# Reshaping a minibinder against an AMP-binding enzyme domain

A tyrosine on a β-strand, with a second tyrosine on a nearby helix and several lysines and arginines around the pair, marked the site studied here. The target was an AMP-binding enzyme C-terminal domain-containing protein from a marine sediment metagenome, and the binder was a helical protein of 68 residues. All structures and binding outcomes were computed, and none was measured.

Target sequence: MDEDGYITIVDRTKDMIIVSGYKVFSVEVDDKLNKHPAIELCSTVGLPDPDRPGSEIVKLYVLLKKGFEASEETKTDILKFAQENLAKYKVPKIIEILEELPLTSIGKVDKKLLRNK

Starting binder: SRKAEFRRLSYAELRRLGDSYNRLEDRLGQEVRRLKRNGEDPSAVDRRLFAAEYDLEDVIDVMAEMRQ

In the starting model, binder helices 2 and 3 faced the target. The binder's L56 and I60 lay against target Y22 and Y89, while its D26, E25, E53 and D61 paired with positive target side chains. Each variant was built on, and compared with, the best design so far, called the template.

## D19S+L56W+R67Y

With D19S+L56W+R67Y installed, the binder was predicted to be inferior, and the template was kept. No reliable pose emerged. Binder L56 had rested on target Y22 and Y89, D19 had grazed Y22, and R67 had sat near the like-charged target R52. Tryptophan may have crowded the tyrosines, although the mutations could not be judged separately.

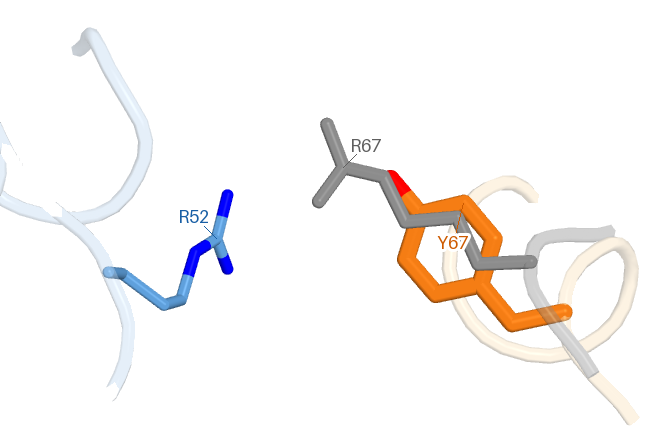
R67Y near target R52, with the variant overlaid on the earlier pose, the old side chain gray, the new one orange and the target residue blue. Dashes in these pictures mark polar contacts in a single prediction; the description keeps to bonds found in a majority of the models.

## R67H

Introducing R67H left predicted binding about steady, so the template stayed. Histidine removed the close approach of two positive charges, binder R67 and target R52, but formed no lasting contact of its own. That repulsion apparently cost little.

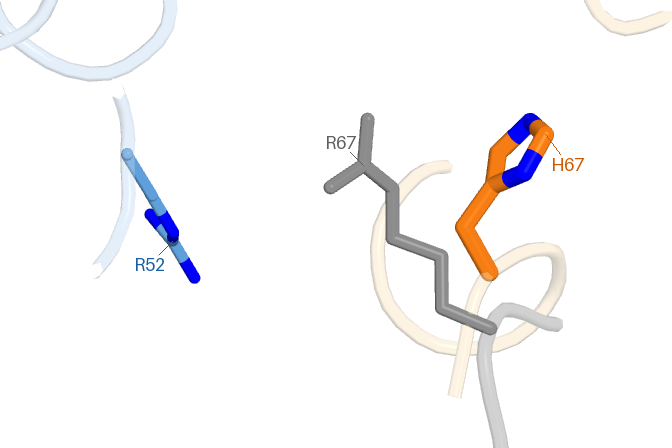
R67H beside target R52.

## A64E

The computed consequence of A64E was greatly strengthened binding, and this variant became the template. Alanine at this helix 3 position had made no consistent target contact. The longer, negative glutamate formed a salt bridge with R52 on a target loop, and binder E57 also came to rest against target Y89. The gain belonged to this lone mutation, most plausibly through the new charge pair.

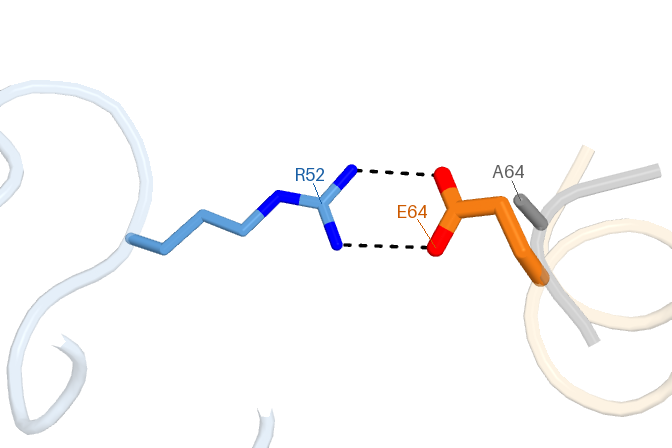
A64E beside target R52.

## N22Q+E25I+D46E

The sequence containing N22Q+E25I+D46E was predicted to bind far more loosely and was set aside. Binder Q22 preserved the asparagine's contacts, while I25 gave up a hydrogen bond to target Y89 and a salt bridge to K90. Binder position 46 had no stable contact in either form. The pose shifted: binder D26 gained a salt bridge to target K23, but packing on target F25, A87 and K90 was lost. No single mutation could be blamed.

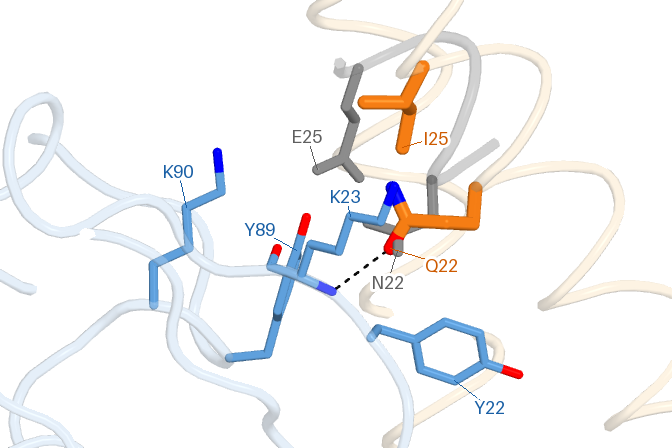
N22Q+E25I with target Y22, K23, Y89 and K90.

## G18S+Q30D+E64A

With G18S+Q30D+E64A, the modelled binder was far inferior, lacked a dependable pose and was discarded. Restoring alanine at binder position 64 removed the acid that had paired with target R52, a likely contributor. Serine also added a side chain where binder G18 had skimmed target Y22. Binder Q30 had held no steady contact in this template.

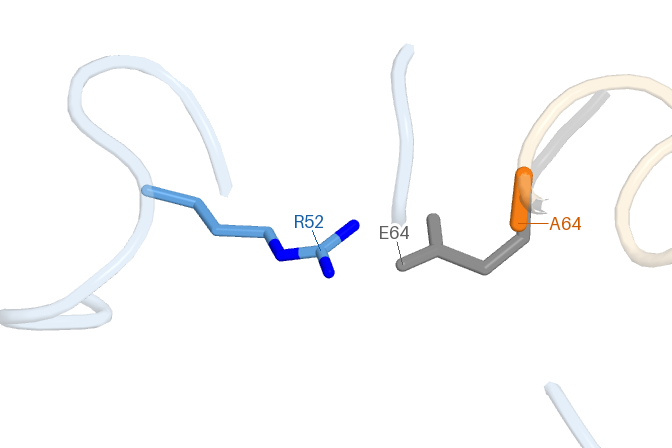
E64A near target R52, with the variant overlaid on the earlier pose.

## R15K+N22Q+E57S

Introducing R15K+N22Q+E57S gave tighter predicted binding, and all three mutations entered the template. Binder K15, like the arginine, only brushed target Y22. Binder Q22 still lay against target Y22 and K23 and hydrogen-bonded to the K23 backbone. The small S57 gave up glutamate's packing and its hydrogen bond to the target K88 backbone.

Elsewhere, binder D19 gained a hydrogen bond to target Y22, and binder D26 paired with target K23 while leaving F25. These polar contacts may have outweighed the losses, but the responsible mutation was not isolated.

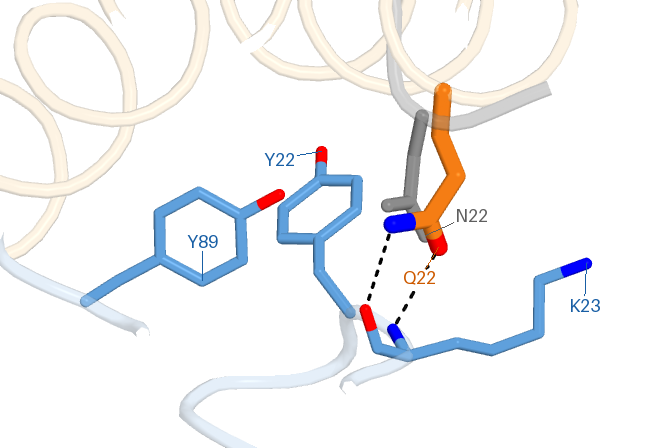
N22Q with target Y22, K23 and Y89.

## R37K+S57G+D61K

The predicted consequence of R37K+S57G+D61K was severely weakened binding, so the template stood. Binder D61 had packed against target K88 and formed a salt bridge with it, whereas lysine, sharing K88's charge, made no stable contact. Binder D58 took over the pairing, but Y54 lost its packing on target A87. Binder positions 37 and 57 had made only marginal contacts. Charge reversal was a plausible cause, though glycine could also have destabilized helix 3.

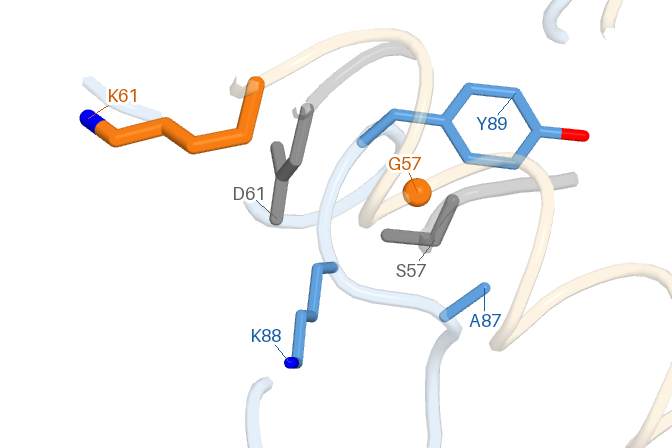
S57G+D61K with target A87, K88 and Y89.

## F50Q+S57L+I60Y

The F50Q+S57L+I60Y sequence bound far more loosely in the prediction and was dropped. No trustworthy pose was found. Binder I60 had fitted against both target tyrosines, S57 had lightly touched target A87, K88 and Y89, and F50 had grazed target K32. Enlarging positions 57 and 60, a helical turn apart, may have overfilled the interface.

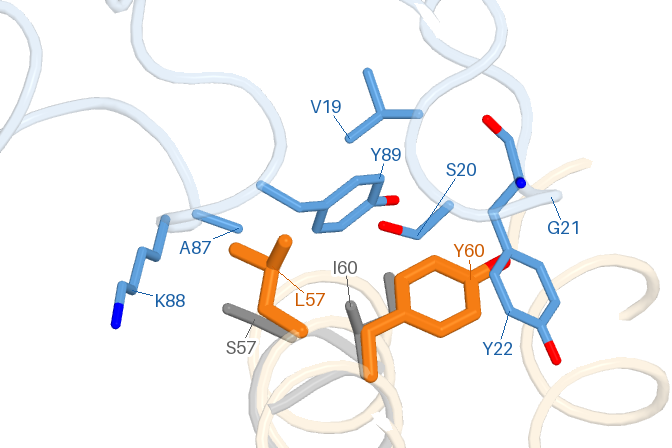
I60Y+S57L overlaid on the earlier pose, near target residues including Y22, K88 and Y89.

## L14Q+I60Y+R67K

With L14Q+I60Y+R67K in place, the binder was expected to be far inferior, and the template remained. Again the pose was unresolved. Binder L14 had scarcely reached target Y22, and R67K conserved the positive charge near target R52. The mutation shared with the preceding variant was I60Y, which strengthened the suspicion that a rigid ring fitted poorly where isoleucine had met the target tyrosines.

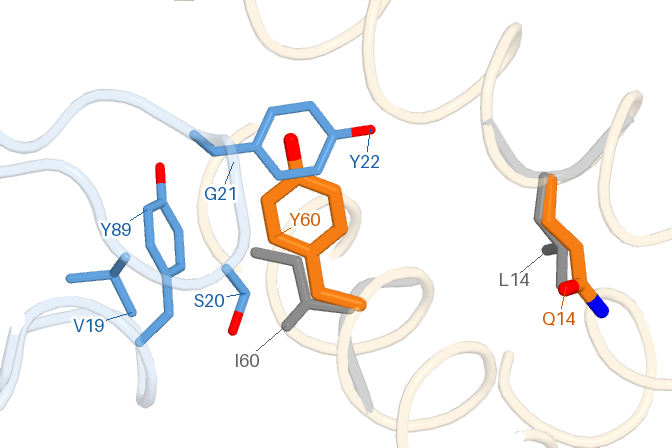
I60Y+L14Q overlaid on the earlier pose, near target V19, S20, G21, Y22 and Y89.

## G18S+E53Q+L56Y

Introducing G18S+E53Q+L56Y produced much looser modelled binding, and the variant was rejected. The binder adopted a different pose. Its Y56 lay on target K23 instead of Y22 and Y89, its Q53 lay on target F25 instead of pairing with K90, and its S18 had no steady contact. Added bulk beside the target tyrosines may have displaced the binder, though the lost charge offered another explanation.

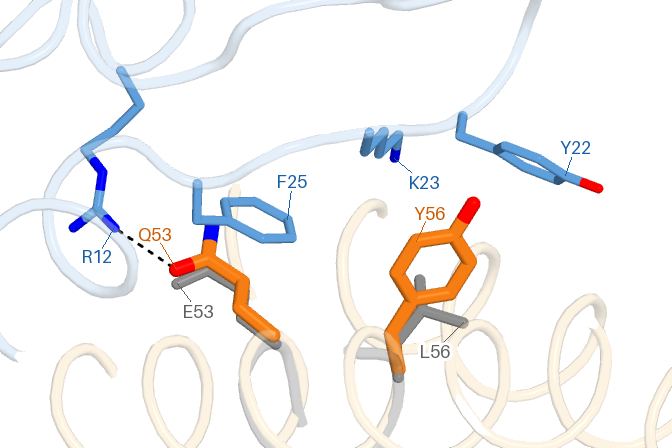
E53Q+L56Y with target R12, Y22, K23 and F25, the old binder overlaid on the new pose.

## E25I+Q30D+F50E

The computed consequence of E25I+Q30D+F50E was strengthened binding, and this variant became the template. The contacts did not explain the gain. Binder I25 surrendered the polar links to target Y89 and K90, and neither D30 nor E50 held a steady contact. The added negative charge may have suited the positive site at longer range.

E25I and Q30D had each appeared in a much poorer variant, showing why a mutation cannot be judged from one combination.

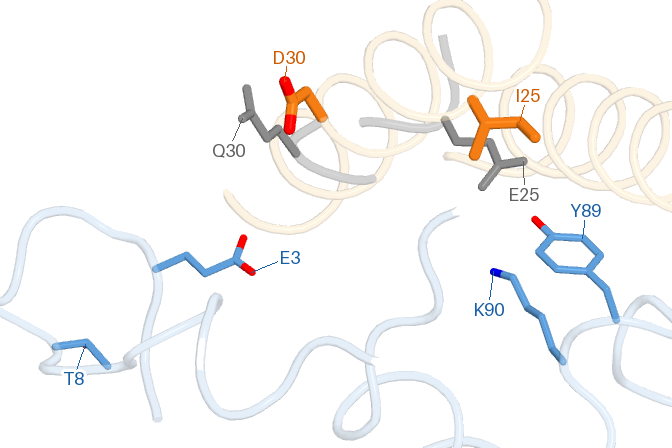
E25I+Q30D with target E3, T8, Y89 and K90.

## K15Q+G18F+L56W

The sequence carrying K15Q+G18F+L56W was predicted to bind far more loosely and was not retained. It had no credible pose. All three binder positions had adjoined target Y22: K15 through a backbone hydrogen bond, G18 through a slight touch and L56 through packing. Two large rings probably demanded more room than this surface offered.

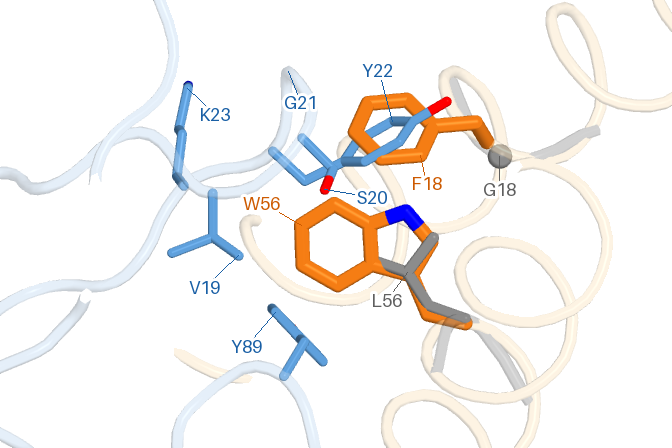
L56W+G18F overlaid on the earlier pose, near target residues including Y22, K23 and Y89.

## Y11D

With Y11D installed, the binder was predicted to be roughly equivalent, and the template kept its tyrosine. Neither side chain at this helix 2 position engaged the target consistently, which probably explained the tolerance. Binder E64 picked up a hydrogen bond to target S20 without evident benefit.

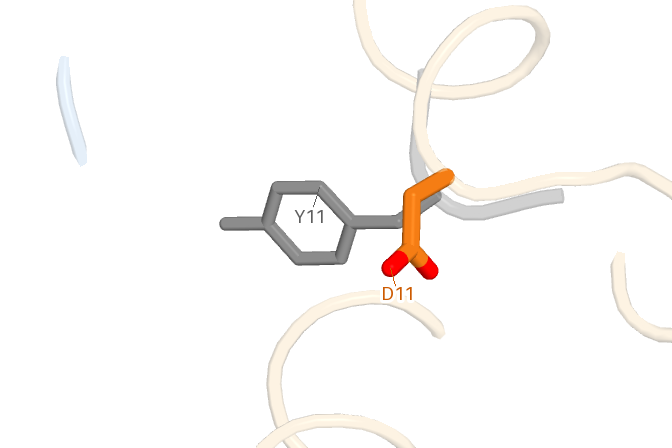
Y11D, with no target residue near enough to be drawn.

## S20E+E53Q+Y54D

Introducing S20E+E53Q+Y54D left computed binding essentially steady, and the template was unchanged. Binder Q53 lost the salt bridge to target K90, and D54 barely reached target A87, on which the tyrosine had rested. Binder position 20 stayed out of steady contact. Both lost interactions therefore seemed dispensable, at least in this combination.

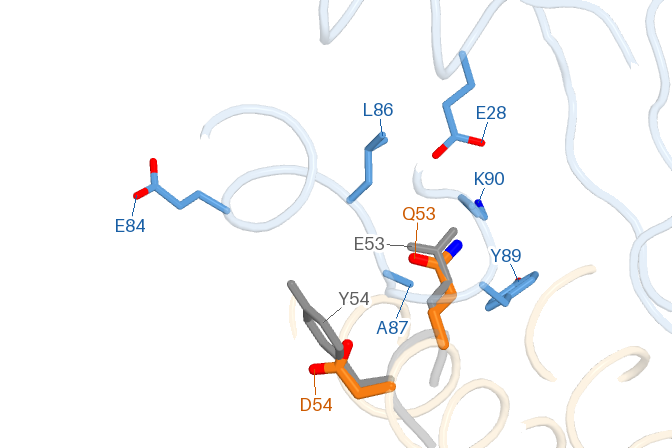
E53Q+Y54D with target residues including E28, A87, Y89 and K90.

## G18S+E53Q+L56F

The predicted consequence of G18S+E53Q+L56F was sharply weakened binding, with no reliable pose, and the template stood. E53Q had just been tolerated, so suspicion fell on binder positions 18 and 56. Both had lain beside target Y22 and both had grown larger, but their effects could not be separated.

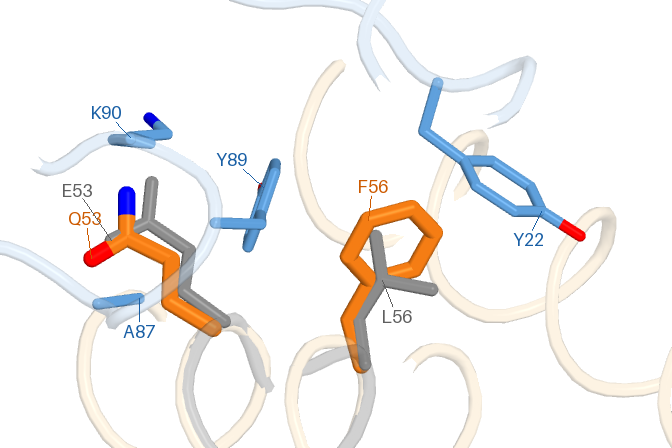
E53Q+L56F overlaid on the earlier pose, with target Y22, A87, Y89 and K90.

## R33N+Y54W+D61Y

The R33N+Y54W+D61Y sequence bound far more loosely in the model and was set aside. Binder N33 packed on target I9, where arginine had only grazed target E28, and binder W54 covered target L86 as well as A87. Binder Y61, however, barely contacted target K88. As with D61K, losing the aspartate's salt bridge was a likely cost, and the extra packing evidently did not compensate.

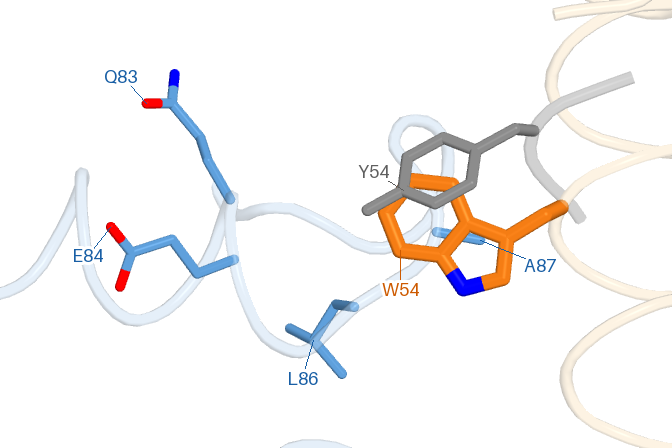
Y54W with target Q83, E84, L86 and A87.

## What the predictions favored

The best design carried R15K+N22Q+E25I+Q30D+F50E+E57S+A64E. It was predicted to bind far better than the starting sequence, with a confidently modelled interface.

Best binder: SRKAEFRRLSYAELKRLGDSYQRLIDRLGDEVRRLKRNGEDPSAVDRRLEAAEYDLSDVIDVMEEMRQ

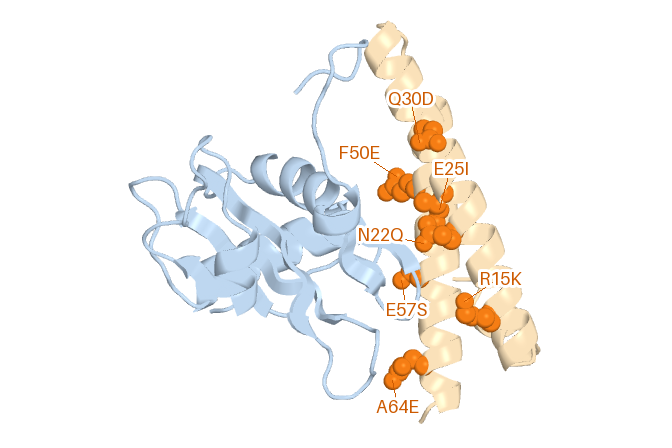
The final complex, with the target pale blue, the binder pale orange and side chains that differ from the start shown as orange spheres.

The predictions favored aliphatic side chains of moderate size, binder L56 and I60, against target Y22 and Y89, with the small G18 and S57 nearby. On helix 2, binder K15, D19 and Q22 supplied hydrogen bonds to target Y22 and K23.

Around this center, the models favored acids facing the target's positive residues. Binder E64, opposite target R52, gave the only gain traced to a single mutation. Binder D61 paired with target K88 and D26 with K23, while the pairing of E53 with K90 appeared more expendable. Binder positions 11 and 67 each tolerated a lone substitution.

The changes to avoid were aromatic rings at binder positions 56 and 60, any enlargement of G18, and loss of the acid at 61 or 64. Every variant containing one of these was predicted to bind more weakly, although each also carried other mutations.